Review of a minibinder against a Clostridiaceae flavodoxin-like domain-containing protein

The starting design was a three-helix, 79-residue minibinder set against a flavodoxin-like domain-containing protein from Clostridiaceae. All structures and binding changes described here came from computational prediction, not measurement.

Target sequence: MSVENENILIVYYSRSGNSKKIAYELKDLLNCHIDEIKDLKNRKGIGGFIKGGRDALNGNITSINYENNLSHKYSKLILCGPIWAANISPALRTYILTNRKKFPKEIFYISVYGGSGEEKYDKKMEEIFSGSITKLCTIKNKEIKTEEFKNTLKKVIKVLQVS

Starting binder sequence: SILEEYMKKAKKIRAKMAKVQKKLDKAKAEGADEDEIEDLEDEMEDLEDELEKLVNEYDDQFPGLTLDQRKAVYDALLA

Computed backbone of the complex, before any changes:
């Protein structure tokens, strides 16, 4: 049972910890591998918020660190990260552009947001993957504070064809 | 103008964010408990979400803006 999902990798970027909470809850439900994308630019505080949104709006990349180089052949990849200014965050965008050719055939995503920008974000994800990506869900920041997101995650694991 | 209305709203939100940041800095310096710090961080997150919503609402009203124009609006609202 503990090794059933060694073929699944969750990769997440988180500024506030919300995407991290989602990613680790999902990892516990799936018993799979997980990796963190670290953004090497300072994204803390009010200034980090403003600059982060501006970078996302511009489609800018950033300097990142992560541990998994995808030498292990996963069958499913789950991307988890925040919506910034209705766009993909710079860290997640950089990870995708750097590693896209190594991605497995089945790619999924979860996004986290404050309640605005979902439609444009979803269009950006569709464009980057030329439609070869499956949305699992979008989770509001407030759902994490109330723990409601856990019920949402239980529903989405069925899409991953995991029992 | 519509931009001026949004700039007024953004300025109010940024003023609240500055006040919350001061409270957060003071709480951390005084060694306030984690619940108090978490409440302030949650308040800041709510304000960040409000400000982002305001920017996105403006952009939604003007879908024909170029990227340079969207950057200028973003800077006007957050500067």
């Amino acid at each position: 049972m503990s090794v059933e999902n060694e073929n699944i990798l969750i990769v997440y970027y988180s500024r506030s910890g919300n995407s991290k909470k989602i990613a680790y809850e999902l990892k516990d439900l799936l018993n799979c591998h997980i990796d963190e994308i670290k953004d090497l630019k300072n994204r803390k505080g009010i200034g980090g918020f403003i600059k982060g949104g501006r970078d996302a709006l511009n489609g800018n990349i950033t300097s990142i660190n992560y541990e998994n180089n995808l030498s292990h052949k996963y069958s499913k990849l789950i991307l988890c990260g925040p919506i910034w200014a209705a766009n993909i965050s710079p860290a997640l965008r950089t990870y995708i552009l750097t590693n896209r050719k190594k991605f497995p055939k089945e790619i999924f995503y979860i996004s986290v947001y404050g309640g605005s920008g979902e439609e444009k974000y979803d269009k950006k994800m569709e464009e980057i993957f030329s439609g070869s990506i499956t949305k699992l869900c979008t989770i509001k920041n407030k759902e994490i504070k109330t723990e409601e997101f856990k019920n949402t995650l239980k529903k989405v694991i069925k899409v991953l064809q995991v029992s | 103008s519509i931009l001026e209305e949004y700039m007024k709203k953004a300025k109010k939100i940024r003023a609240k964010m500055a006040k919350v940041q001061k409270k957060l800095d003071k709480a951390k310096a005084e060694g306030a408990d984690e619940d108090e710090i978490e409440d302030l961080e949650d308040e800041m997150e709510d304000l960040e979400d409000e400000l982002e919503k305001l920017v996105n609402e403006y952009d939604d009203q003007f879908p024909g803006l170029t990227l340079d124009q969207r950057k200028a609006v973003y800077d006007a609202l957050l500067a």

The binder's first helix rested on target Ile46 and Phe49. Its second ran past that hydrophobic patch and the target loops carrying Ala85 and Ser116, pairing acidic side chains with target Arg15, Lys120 and Lys145. Its third lay along the target's helical stretch from Ile50 to Asn58. This design was the first reference, and a variant replaced the reference only if predicted to bind better.

1. After E52Q, Y74A and D75S, the binder showed a large predicted loss in affinity. On helix 3, Tyr74 had hydrogen-bonded to the backbone of target Ile50 and Arg54 while lying against Gly53, Arg54 and Leu57; alanine only grazed Leu57. Binder Ser75 gave up the salt bridge to target Arg54, whereas Gln52 kept the backbone hydrogen bond to target Ala85. The helix 3 losses seemed the likelier cause, though no substitution was isolated.

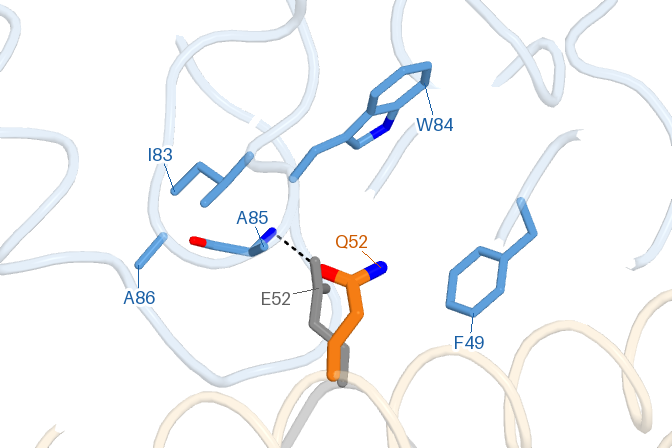
E52Q is shown with the old side chain in gray, the new one in orange, and target residues including Phe49, Trp84 and Ala85 in blue. These views use one predicted model apiece and draw its polar contacts as dashes; the text counts only contacts that most of the models share.

2. E52Y was predicted to be an affinity-enhancing substitution. On helix 2, Glu52 had touched target Ala85 and hydrogen-bonded to its backbone. Tyrosine lost that bond but nestled against target Phe49, Gly53, Trp84 and Ala85. An aromatic ring probably suited this largely nonpolar site better than a carboxylate, which is costly to bury. This variant became the reference.

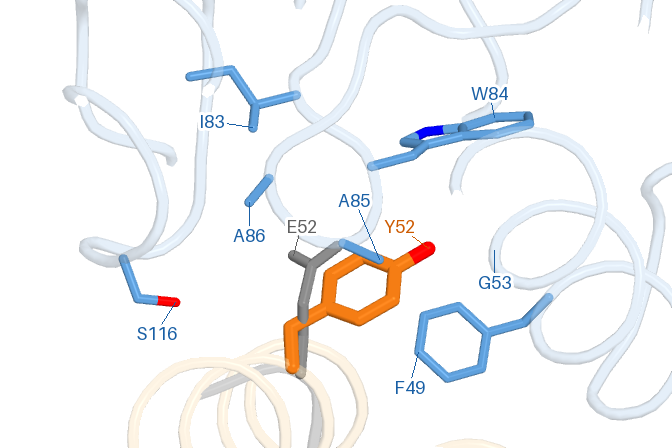
E52Y is shown with target Phe49, Gly53, Trp84 and Ala85.

3. Introducing M44S, Y52L and D75N gave much looser predicted binding. On helix 2, Ser44 lost methionine's contact with target Ile46, and Leu52 reached only target Phe49. Binder Asn75 replaced the salt bridge to target Arg54 with a hydrogen bond. Reduced nonpolar contact and the lost charge pairing could both have contributed.

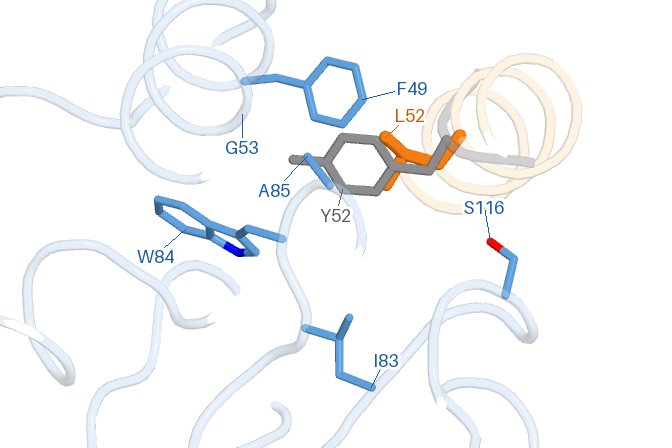
Y52L is shown with target Phe49, Gly53, Trp84 and Ala85.

4. With Y52L alone, the binder was predicted to grip the target far less tightly. Leucine kept the contact with target Phe49 but lost Gly53, Trp84 and Ala85, and neighboring binder Leu51 also came off Phe49. This substitution was therefore sufficient for a large loss, suggesting that the site needed the reach and flat face of a ring as well as hydrophobicity.

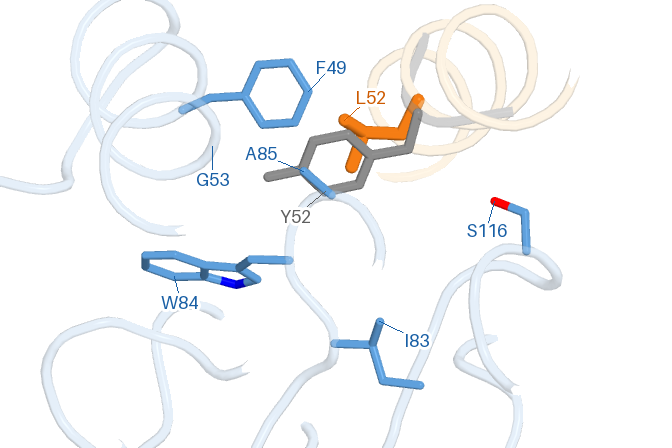
Y52L is shown near target Phe49 and the Ile83 to Ala85 loop.

5. With N56T, K71T and Y74V, computed affinity was greatly lowered relative to the reference. Binder Asn56 had hydrogen-bonded to target Ser116, Lys71 to target Asn58, and Tyr74 to the target's helical backbone. The variant could not be placed reliably, so no new contacts could explain the result. Short, beta-branched side chains may have both failed to reach these partners and weakened the binder's helices.

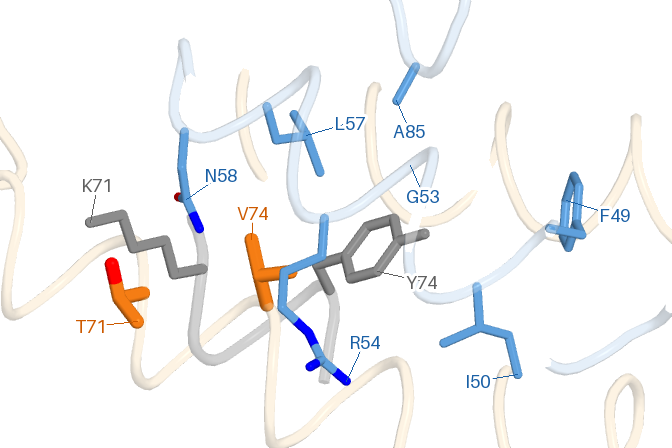
Y74V and K71T are shown with target Ile50, Gly53, Arg54, Leu57 and Asn58.

6. As for Y74W, the modelled binder ended up binding about as well as before. Tryptophan kept the backbone hydrogen bond to target Ile50 and the contacts with Gly53 and Arg54. It traded the Arg54 backbone bond and Leu57 contact for packing against target Ile50 and Ala85. Another large aromatic with a hydrogen-bond donor apparently served equally well, and Tyr74 was retained.

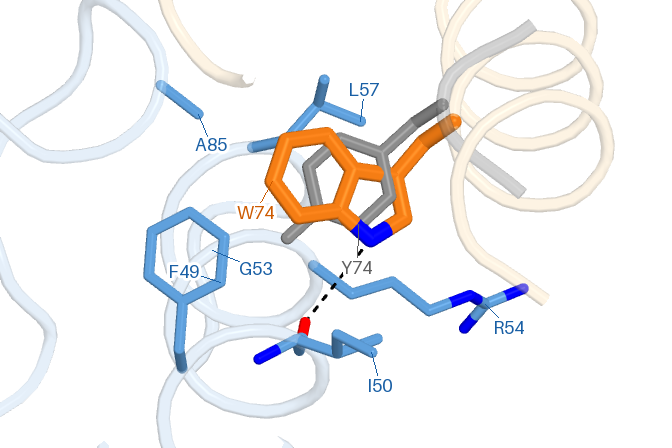
Y74W is shown with target Ile50, Gly53, Arg54, Leu57 and Ala85.

7. After Q21E, Y52D and N56D, predicted affinity fell far below that of the reference. Glu21, on helix 1, added a hydrogen bond to the backbone of target Ile46, and binder Asp56 exchanged its hydrogen bond to target Ser116 for a salt bridge to Lys120. Binder Asp52 touched only target Phe49. Replacing the ring with a charge in a nonpolar site plausibly outweighed the new polar contacts.

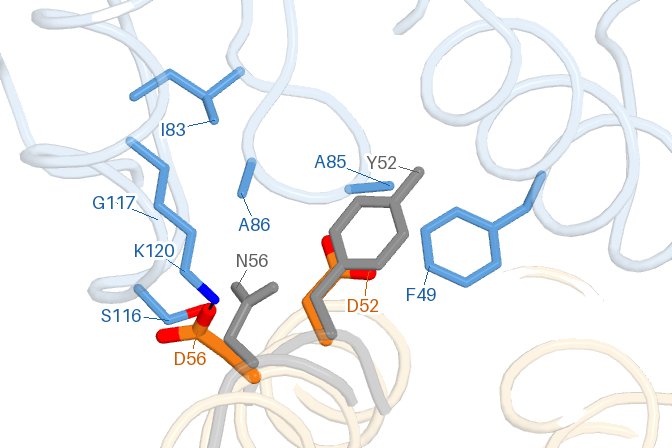
Y52D and N56D are shown with target Phe49, Ala85, Ser116 and Lys120.

8. The Q21G, E48D and K53V variant was predicted to be strongly affinity-reducing. In the reference, Gln21 rested on target Ile46, Glu48 paired with target Arg15 and touched Phe49, and Lys53 only brushed target Ser116. No dependable bound arrangement emerged, leaving the cause uncertain. Aspartate has less reach than glutamate, and all three replacements favor helices less than the originals.

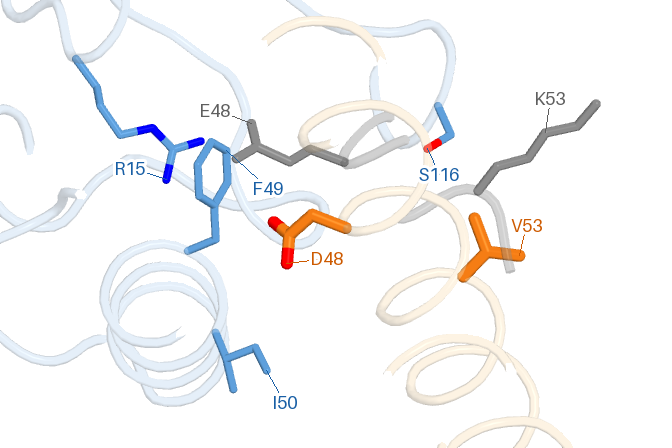
E48D and K53V are shown with target Arg15, Phe49, Ile50 and Ser116.

9. Introducing D49Q, L51F and Y74L led to much looser modelled binding. On helix 2, Gln49 hydrogen-bonded to the backbone of target Gly114 instead of to Asn141, and Phe51 stayed on target Phe49. Binder Leu74 still met target Arg54 and Leu57, but its side chain could not bond to the backbone. Binder Glu45 also lost its salt bridge to target Lys145, so the cost may have been spread across both helices.

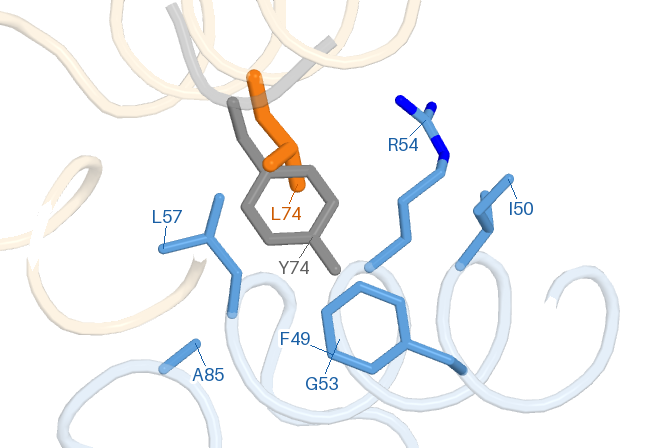
Y74L is shown with target Ile50, Gly53, Arg54 and Leu57.

10. The E45K, D60E and L78Q form was expected to hold the target much less tightly. On helix 2, Glu45 had engaged target Asn18, Asn141 and Lys145; lysine turned to target Ser16 instead, perhaps repelled by Lys145. Binder Glu60 lost the salt bridge to target Lys120, though binder Asp59 took it up, and Gln78 set a polar group against target Ile50. The charge reversal was a plausible but unproven cause.

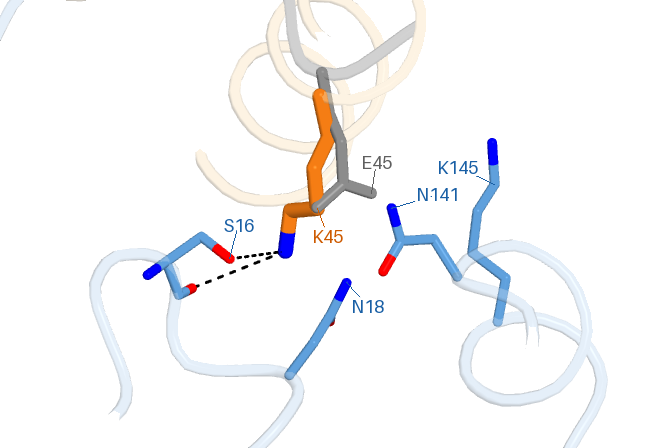
E45K is shown with target Ser16, Asn18, Asn141 and Lys145.

11. With L51R, predicted affinity was sharply lowered relative to the reference. Binder Leu51 had lain against target Phe49. The complex was too uncertain to show where arginine went, but a long, charged side chain was probably a poor match for this hydrophobic patch.

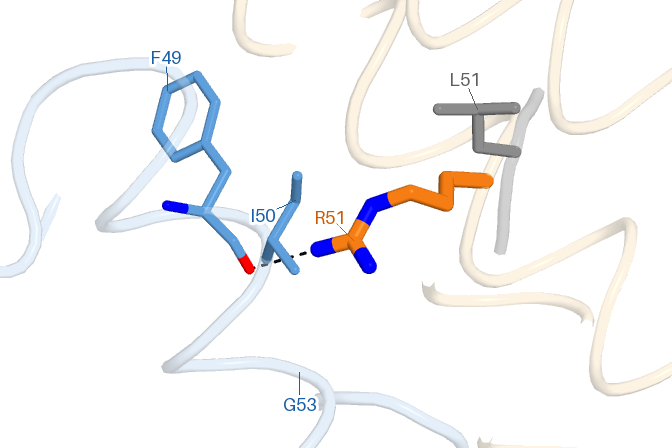
L51R is shown with target Phe49, Ile50 and Gly53.

12. As for V55L, K71L and L78F, the binder ended up with better predicted binding. On helix 2, Leu55 reached target Ala85, where valine had made no consistent contact. On helix 3, Leu71 traded lysine's hydrogen bond to target Asn58 for packing across Arg54, Leu57 and Asn58, while Phe78 covered target Phe49 as well as Ile50. Broader nonpolar contact probably explained the gain, though no single substitution could be credited. All three joined Tyr52 in the new reference.

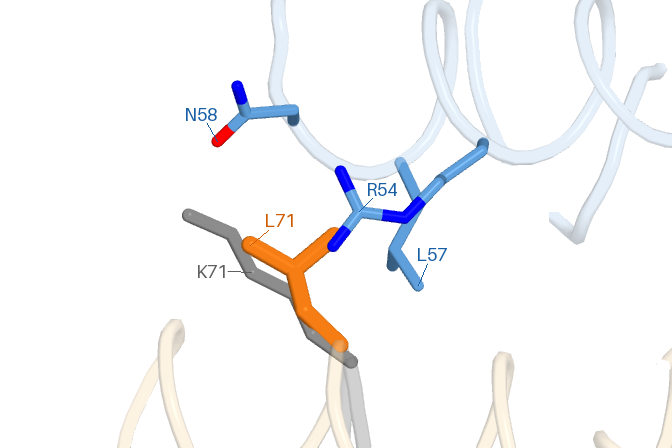
K71L is shown with target Arg54, Leu57 and Asn58.

13. After A18L, predicted affinity was about level with the reference. Alanine and leucine alike only skimmed target Ile46 from helix 1, suggesting that the position was too peripheral for the extra bulk to help. Ala18 stayed.

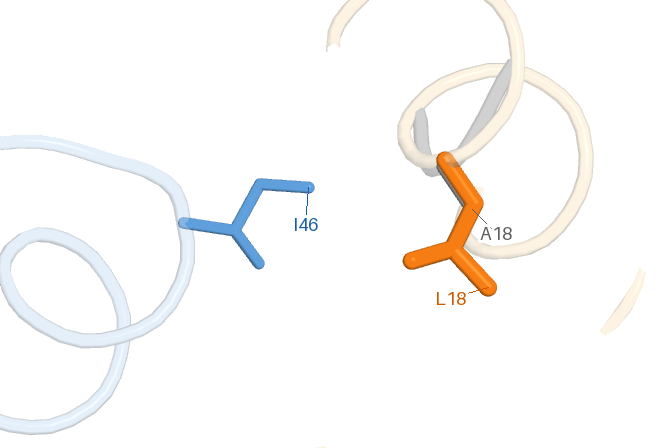
A18L is shown with target Ile46.

14. The K53S, L71S and Y74L variant was computed to be affinity-reducing. Binder Ser53 lost a backbone hydrogen bond with target Ser116, and Ser71 scarcely reached the surface that leucine had covered. Binder Leu74 lost tyrosine's hydrogen bonds and its contacts with target Ile50 and Gly53. Thinner packing along helix 3 was a likely contributor.

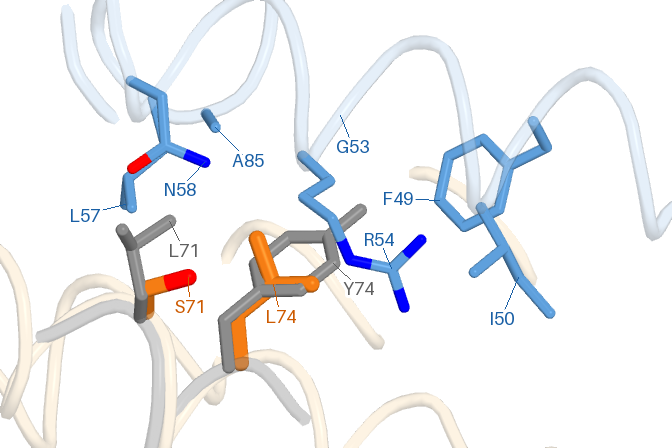
Y74L and L71S are shown with target Ile50, Gly53, Arg54, Leu57 and Asn58.

15. Introducing F78M left predicted binding about steady. Methionine, near the end of helix 3, stayed on target Ile50 but no longer met Phe49, which suggested that the ring's extra contact contributed little. Phe78 was kept.

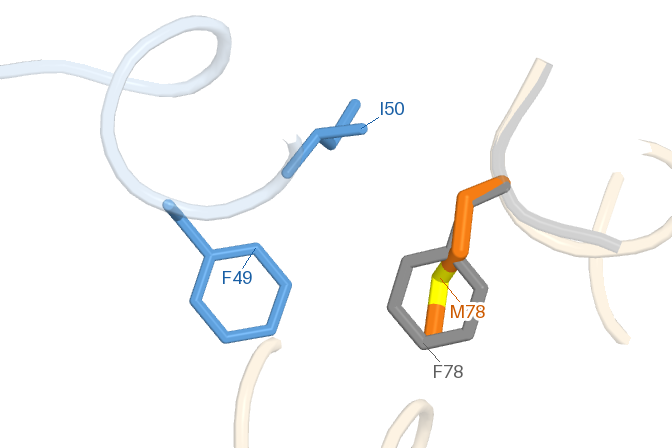
F78M is shown with target Phe49 and Ile50.

The best design overall was variant 12, carrying E52Y, V55L, K71L and L78F. It was predicted to bind better than the starting design, and its interface was modelled with confidence.

Final binder sequence: SILEEYMKKAKKIRAKMAKVQKKLDKAKAEGADEDEIEDLEDEMEDLEDELYKLLNEYDDQFPGLTLDQRLAVYDALFA

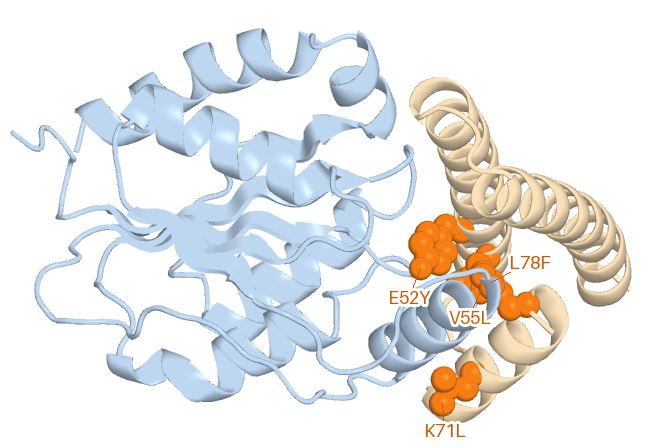
The final complex is shown with the target in pale blue, the binder in pale orange, and the side chains changed from the start as orange spheres.

The predictions favored two aromatic anchors on the binder: tyrosine at position 52, against target Phe49, Trp84 and Ala85, and tyrosine or tryptophan at 74, lying over target Gly53 and hydrogen-bonding to the nearby backbone. Around these they favored nonpolar side chains, with Leu51 retained and Leu55, Leu71 and Phe78 introduced as a group, although methionine served about as well at 78. The best design also kept binder Asp42, Glu45 and Asp46 facing target Lys145, and binder Glu48, Asp60 and Asp75 facing target Arg15, Lys120 and Arg54 respectively; none of these pairings was tested alone. The predictions argued most directly against leucine at 52 and arginine at 51. On the weaker evidence of combined substitutions, they also disfavored aspartate at 52, nonaromatic residues at 74, small polar residues at 71 and a positive charge at 45.